# Side-chain swaps in a minibinder for a Mor domain protein

The target is a Mor transcription activator domain-containing protein from Alphaproteobacteria.

Target sequence: MTLPRPIGAIARFAQIIGPEAAFRLAEAHGGTRVYVPHKAAGSDLAKIIGDDAAALMTTEWQGVQVKIPVAREWRCVTYRSRGDTYDDIALRLGCDISTVHKILRAQQMTHVQLDFFPADLRP

Starting binder: DEDYEGLSEPALEAFIDEYEDDLDTDFSIYLQQNPELSEEDQAEEFRRFARRNHRRIIRRRRRR

The two are predicted to dock like this:
């Protein structure tokens, strides 16, 4: 269970419902709109993200259609941290492999500049 | 300048939806330059960042 810090549009969702639920939501509905019901229990939303996370979403957005971010950057770095190849990541995200290259290069350069010391140095 | 402040919520949502990848990449760099931002503040700062930079980001993509 090693989710990188959520960055970008998905960060708000991760803040409200937790990073694991936000990740599942992005995988299931990224790029589409989801109706947030007035009651979370027994909902299709709860089946995807769990009862607790669904309840948090209803508190925030009940009765609203909410656009779910694709979260390509966050999902990309997550899949890579799990050992997926660039090709596998491109297939999972439904994007060109060139997009995967851009994301991972930017993240590696950013991490190298900031994390020369510790954070992700030692496997 | 005035346009970024005048973006309605629907217009901002449409921009974020269309340019999510560009924004995520640029905002990641912005966070590196602003390490004092807490995780709690980052979601609101992302939306402010998107408003401030939308014309530049649109222009950059359309240069092709």
């Amino acid at each position: 269970m090693t989710l990188p810090r959520p960055i970008g549009a998905i960060a708000r969702f991760a803040q409200i419902i937790g990073p694991e639920a936000a990740f599942r939501l992005a995988e299931a509905h990224g790029g589409t709109r989801v109706y947030v019901p007035h009651k979370a229990a027994g909902s299709d939303l709860a089946k995807i993200i769990g009862d607790d996370a669904a309840a948090l979403m209803t508190t925030e957005w009940q009765g609203v259609q909410v656009k779910i971010p694709v979260a390509r950057e966050w999902r990309c770095v997550t899949y890579r941290s799990r050992g997926d190849t660039y090709d596998d990541i491109a297939l999972r995200l439904g994007c060109d492999i060139s997009t995967v290259h851009k994301i991972l290069r930017a993240q590696q350069m950013t991490h190298v500049q900031l994390d020369f010391f510790p954070a992700d140095l030692r496997p | 300048d005035e346009d970024y402040e005048g973006l309605s919520e629907p217009a901002l949502e449409a921009f974020i939806d269309e340019y999510e990848d560009d924004l995520d990449t640029d905002f990641s760099i912005y966070l590196q330059q602003n390490p004092e931002l807490s995780e709690e503040d980052q979601a609101e700062e992302f939306r402010r960042f998107a408003r401030r930079n939308h014309r530049r980001i649109i222009r950059r993509r359309r240069r092709r």

Every structure and binding outcome here comes from computation, not from experiment.

## 1. Gly6→Asn and Gln32→Ala

Problem: In the starting binder, our first template, loop residue Gly6 has no steady target contact, while Gln32 in helix 1 rests against target Thr110. What happens when they become asparagine and alanine?

Solution: The modelled interaction gets stronger, and this variant becomes the template. Neither new residue holds a steady contact. Elsewhere, binder Asp41 takes over from Glu40 in hydrogen bonding to target Gln15, and binder Glu39 leaves target Arg5. These small rearrangements do not clearly explain the gain.

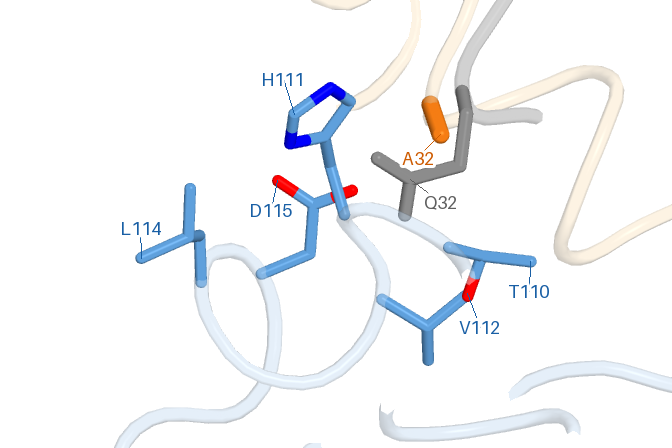
Gln32→Ala near target Thr110 and His111, with the old side chain gray, the new one orange and target residues blue. These views use one predicted model apiece and draw its polar contacts as dashes; the text counts only contacts that most of the models share.

## 2. Glu20→Lys and Ser38→Ala

Problem: Binder Glu20, in helix 1, lies against target Ala9, Pro69 and Val70 and hydrogen bonds to the backbone of target Val70 and Ala71. Ser38, in helix 2, bonds through its backbone to target Arg5. How do lysine and alanine fare?

Solution: The predicted loss is large, and the template stays. The variant cannot be placed reliably on the target. Lysine is the likelier cause, since it cannot accept hydrogen bonds from backbone NH groups as a carboxylate can, whereas alanine retains the backbone that Ser38 uses.

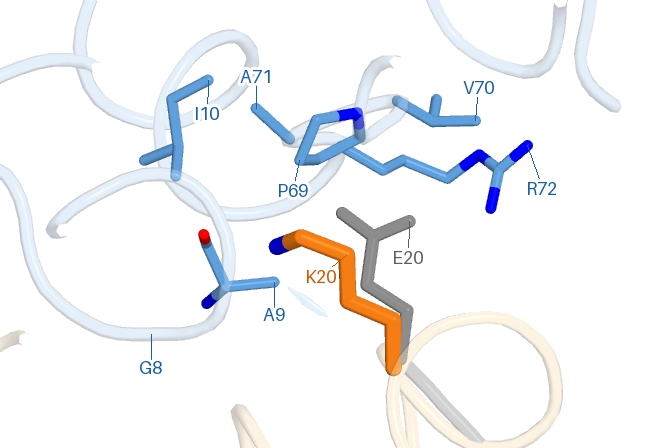
Glu20→Lys overlaid on the template's pose, beside target Ala9, Pro69, Val70 and Ala71.

## 3. Asp21→Asn and Leu31→Phe

Problem: In binder helix 1, Asp21 forms a salt bridge with target Arg72, and Leu31 touches target Ile7. What follows from neutralizing the first and making the second aromatic?

Solution: The modelled interaction is essentially unchanged, so the template is retained. Asn21 still leans on target Arg72, Phe31 still meets target Ile7, and binder Asp17 adds a backbone hydrogen bond to target Lys67. The salt bridge may be dispensable, unless the other changes offset its loss.

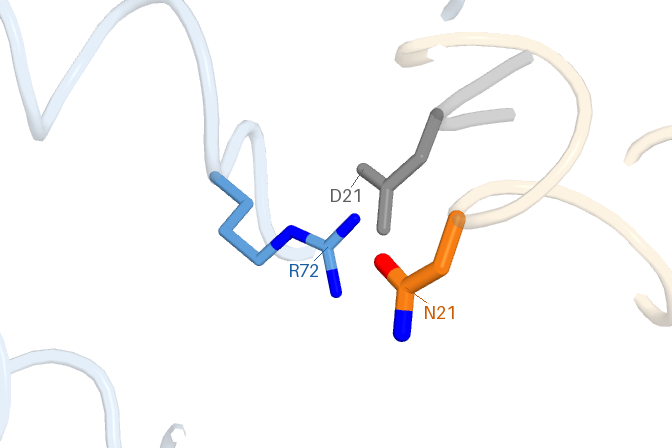
Asp21→Asn next to target Arg72.

## 4. Thr25→Lys and Asp41→Gln

Problem: Binder Thr25, in helix 1, hydrogen bonds to target Glu73, and loop residue Asp41 does the same with target Gln15. What is the effect of two longer side chains?

Solution: The modelled interaction gets weaker, and the template remains. The binder adopts a different pose, in which neither new residue has a steady partner. Lysine might seem suited to target Glu73, but no salt bridge appears. Perhaps these sites favor short side chains, though the two effects cannot be separated.

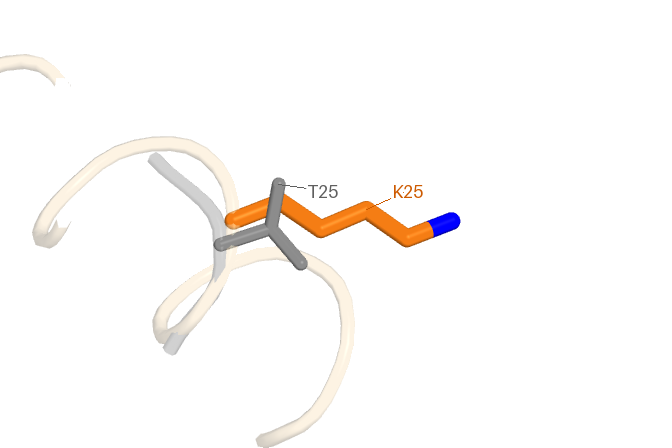
Thr25→Lys with the old binder overlaid on the new pose, and no target residue near enough to draw.

## 5. Thr25→Ser and Gln42→Met

Problem: Binder Thr25 hydrogen bonds to target Glu73, while Gln42 in helix 3 only grazes target Arg5, Pro6, Ile7 and Ala11. What do serine and methionine bring?

Solution: They bring a predicted gain, and both enter the template. Ser25 only brushes target Glu73, but Met42 settles against target Arg5 and Ile7. A flexible, nonpolar side chain plausibly suits isoleucine and the hydrocarbon stem of arginine better than an amide does, although serine may also contribute.

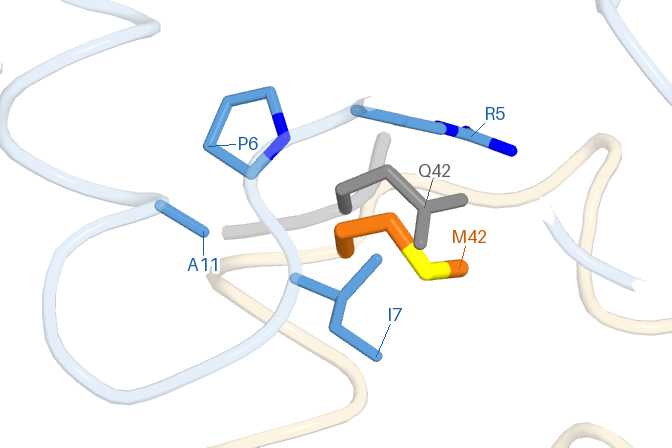
Gln42→Met among target Arg5, Pro6, Ile7 and Ala11.

## 6. Glu13→Lys and Ile29→Met

Problem: Within binder helix 1, Glu13 makes a salt bridge with target Arg12, and Ile29 lightly touches target Thr110. How does the complex respond to lysine and methionine?

Solution: The modelled interaction gets much weaker, leaving the template in place. No dependable binding pose emerges. Lys13 could be repelled by target Arg12, but an effect of Met29 cannot be excluded.

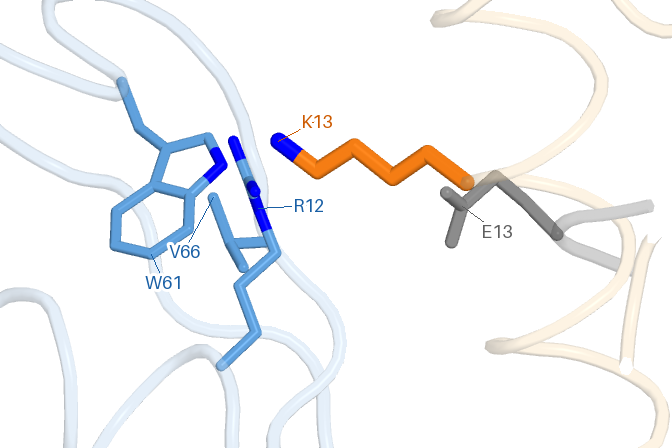
Glu13→Lys with target Arg12, Trp61 and Val66.

## 7. Asp24→His and Ser28→Glu

Problem: Binder Asp24 sits against target Gly8 and hydrogen bonds to the backbone of target Ala9. One turn along helix 1, Ser28 bonds to target Glu73. What comes of enlarging both?

Solution: A large predicted loss rules this variant out, and its position on the target is uncertain. Aspartate is well suited to capping the exposed NH group where a target helix begins, a role that bulkier histidine may fill poorly. Glu28 would also bring negative charge toward target Glu73.

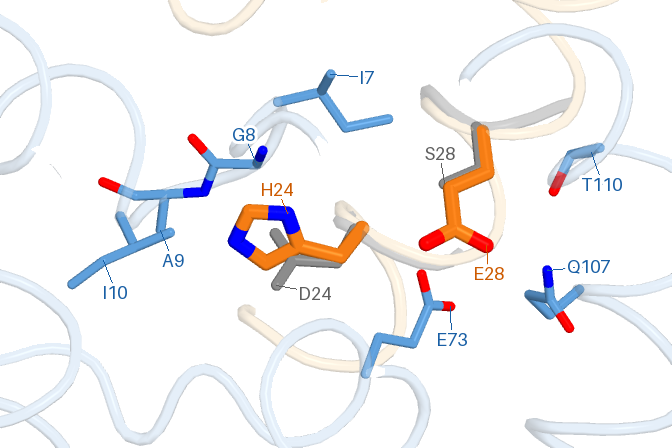
Asp24→His and Ser28→Glu overlaid on the template's pose, near target Gly8, Ala9 and Glu73.

## 8. Asp17→Gln and Glu39→Trp

Problem: Binder Asp17, in helix 1, touches target Lys67 and forms a salt bridge with it. Glu39, in helix 2, pairs with target Arg122. What happens with glutamine and tryptophan in their places?

Solution: The template holds, because the modelled interaction gets far weaker. The variant finds no convincing pose. Removing two acids may reduce attraction to this basic surface, or the large tryptophan may fit badly.

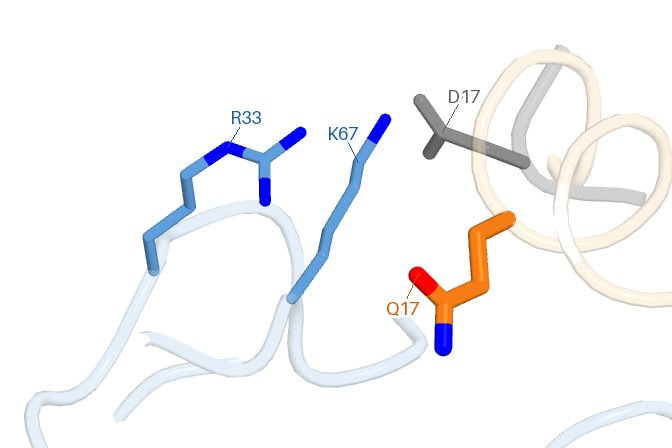
Asp17→Gln near target Arg33 and Lys67.

## 9. Asp24→Lys and Ala43→Phe

Problem: Binder Asp24 contacts target Gly8 and the backbone of target Ala9, while Ala43 in helix 3 nestles against target Ala11 and Arg12. How do a long base and an aromatic ring perform?

Solution: The result is a steep predicted loss, and neither swap is kept. No trustworthy pose is found. Lysine cannot accept the backbone hydrogen bond, and phenylalanine may crowd the target helix. Either could be enough.

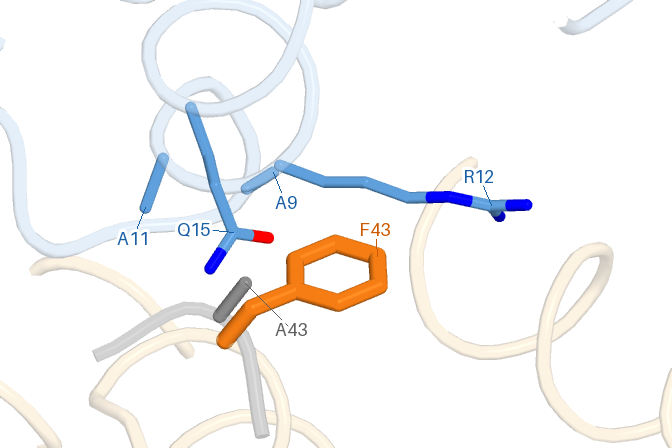
Ala43→Phe overlaid on the template's pose, beside target Ala11, Arg12 and Gln15.

## 10. Glu20→His and Met42→Trp

Problem: Binder Glu20 bonds to the backbone of target Val70 and Ala71, and Met42 lies on target Arg5 and Ile7. What if both become rings?

Solution: The modelled interaction weakens sharply, so the template is unchanged. The pose shifts: His20 touches target Ala9, Lys67 and Pro69 without the backbone bonds, and Trp42 keeps only target Ile7. Binder Asp17 loses its salt bridge to target Lys67, while binder Phe27 and Ser28 part from target Ile7 and Glu73, respectively. A lost anchor, added bulk or both probably displace helix 1.

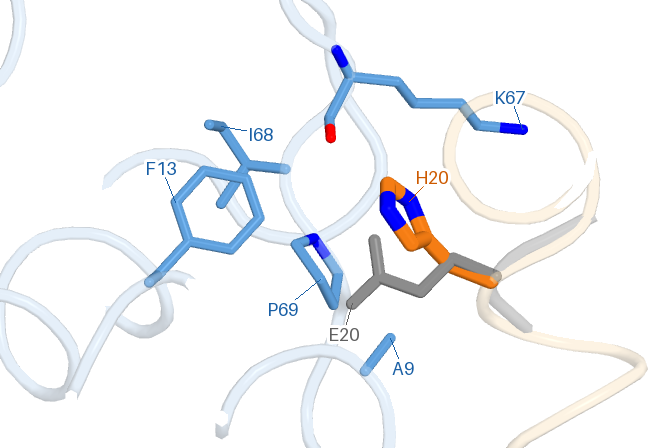
Glu20→His with the old binder overlaid on the new pose, near target Ala9, Lys67 and Pro69.

## 11. Ile16→Thr and Glu20→Leu

Problem: Binder Ile16, in helix 1, just reaches target Ala9. Glu20 combines backbone hydrogen bonds with packing on target Ala9, Pro69 and Val70. What do threonine and leucine do here?

Solution: They produce a large predicted loss and are discarded. The binder has no well-defined placement. Leucine could match the nonpolar neighbors but offers nothing to the target's backbone NH groups, which suggests that packing alone is insufficient. Thr16 may add to the cost.

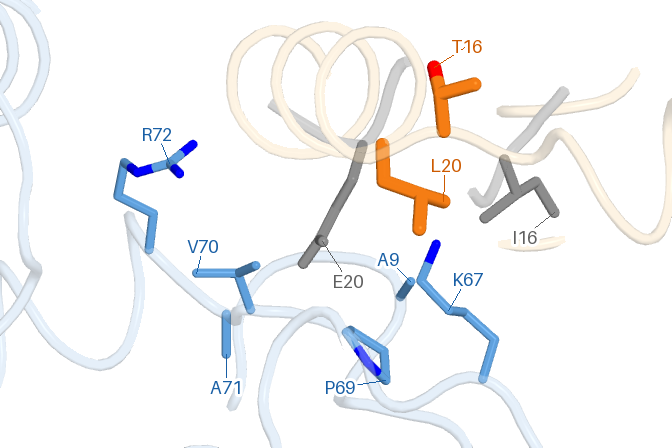
Ile16→Thr and Glu20→Leu near target Ala9, Pro69, Val70 and Ala71.

## 12. Glu13→Ala and Asp24→Ser

Problem: Binder Glu13 pairs with target Arg12, and Asp24 bonds to the backbone of target Ala9. What is the result of trimming both acids?

Solution: Again the modelled interaction gets much weaker, and the template stands. The pose is unresolved. Serine can accept a hydrogen bond but lacks aspartate's reach and charge, so small and polar may not suffice at position 24. Ala13's share is unknown.

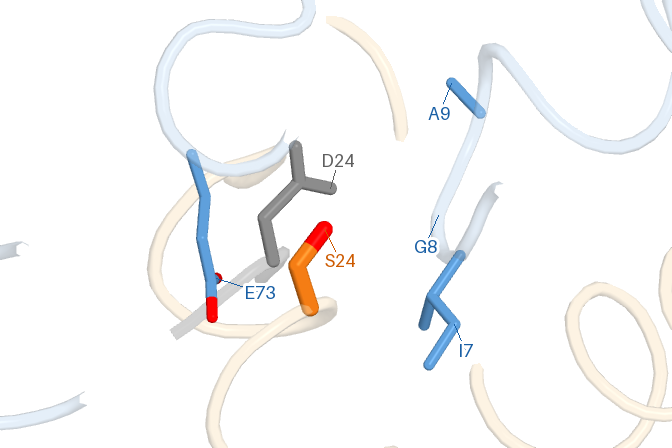
Asp24→Ser beside target Ile7, Gly8, Ala9 and Glu73.

## 13. Asp24→Glu and Ser28→Asn

Problem: Binder Asp24 meets target Gly8 and Ala9, and Ser28 hydrogen bonds to target Glu73. How do two chemically similar replacements compare?

Solution: The predicted loss is large, and the template is kept. Both new residues preserve the old contacts, but Glu24 brings its charge close to target Glu73, and binder Asp17 loses its salt bridge with target Lys67. Repulsion and extra length may disturb the fit, although the contacts only partly explain so large a drop.

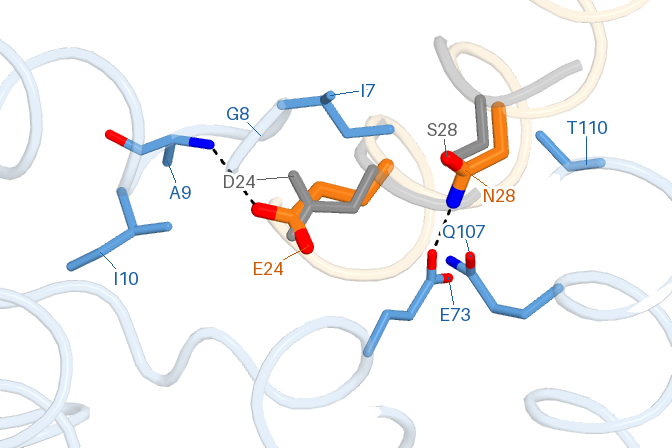
Asp24→Glu and Ser28→Asn near target Gly8, Ala9 and Glu73.

## 14. Glu20→Lys and Ser38→Glu

Problem: Binder Glu20 bonds to the backbone of target Val70 and Ala71, and the backbone of Ser38 bonds to target Arg5. What happens when lysine at 20 comes with an acid at 38?

Solution: The modelled interaction is far weaker, and the variant is set aside. It has no reliable pose. Lys20 has now fared badly with two different partners, which points toward the missing carboxylate, though both variants also remove Ser38.

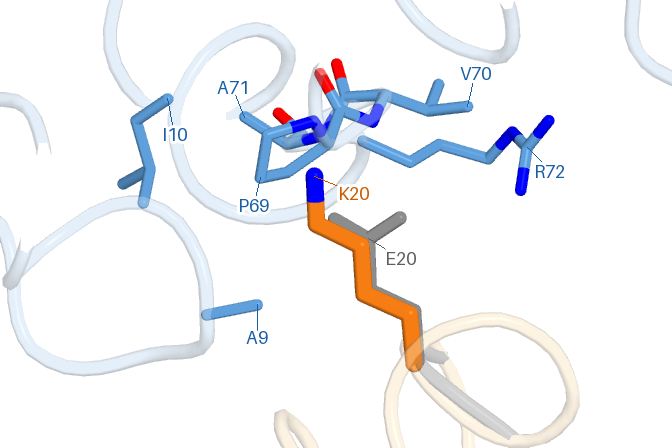
Glu20→Lys overlaid on the template's pose, with target Pro69, Val70, Ala71 and Arg72.

## 15. Glu13→Gln and Glu40→Leu

Problem: Binder Glu13 forms a salt bridge with target Arg12, while loop residue Glu40 skims target Arg5. What follows when both lose their charge?

Solution: The modelled interaction gets stronger, and this variant is the new template. Gln13 has no steady contact, and the backbone of Leu40 hydrogen bonds to target Arg5. Binder Asp17 trades its salt bridge with target Lys67 for a backbone hydrogen bond, and binder Arg47 no longer sits near the like charge of target Arg12. A better-seated loop and less repulsion may explain the gain. Evidently neither lost salt bridge is essential.

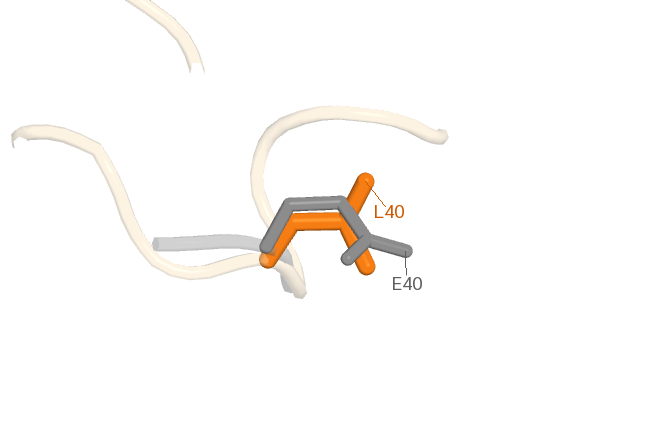
Glu40→Leu, with no target residue close enough to be shown.

## 16. Phe27→Arg and Asp41→Glu

Problem: Binder Phe27, in helix 1, presses on target Ile7, and Asp41 hydrogen bonds to target Gln15. How do arginine and glutamate fare?

Solution: This is a large predicted loss, so the template stays. No credible pose is obtained. Arginine puts charge against a hydrophobic side chain, a likely mismatch, and the longer acid may be misplaced for target Gln15.

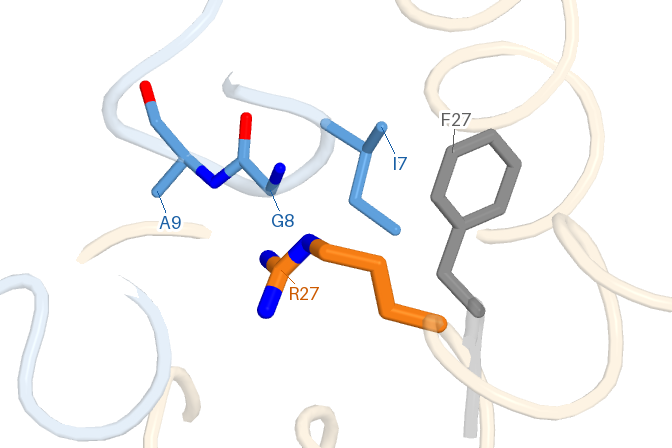
Phe27→Arg overlaid on the template's pose, near target Ile7, Gly8 and Ala9.

## What the predictions favor

The best design is variant 15, which carries Gly6→Asn, Glu13→Gln, Thr25→Ser, Gln32→Ala, Glu40→Leu and Gln42→Met. Its interface is modelled with confidence and represents a large predicted gain over the start.

Final binder: DEDYENLSEPALQAFIDEYEDDLDSDFSIYLAQNPELSELDMAEEFRRFARRNHRRIIRRRRRR

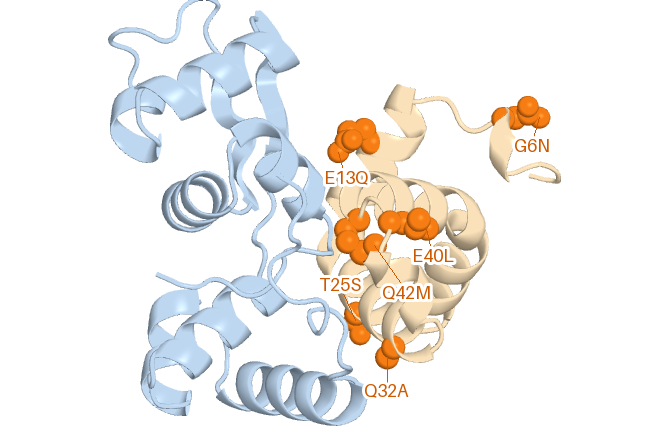
The final complex, with the target pale blue, the binder pale orange and the changed side chains as orange spheres.

Because swaps come in pairs, single-position preferences are inferences. Above all, the predictions favor two acids aimed at the target's backbone: binder Glu20 at target Val70 and Ala71, and binder Asp24 at target Ala9. Every variant replacing either shows a large predicted loss, even with glutamate at 24.

They also favor nonpolar cover. Binder Phe27, Leu31 and Met42 gather on target Ile7, and binder Phe46 lies over target Gly8 and Ala9. Small residues appear suitable for binder Ala43 at target Ala11 and Arg12, Ser25 at target Glu73, and Ala32, which touches target Thr110 in the final model.

Around these, binder Asp41 hydrogen bonds to target Gln15, the backbones of binder Ser38 and Leu40 hold target Arg5, and binder Asp17 and Asp21 meet target Lys67 and Arg72. Individual salt bridges seem more negotiable than the two backbone anchors.

The predictions argue against charge beside target Ile7, lysine facing target Arg12, extra acid near target Glu73, longer side chains at binder position 41, and bulky rings at binder positions 42 and 43.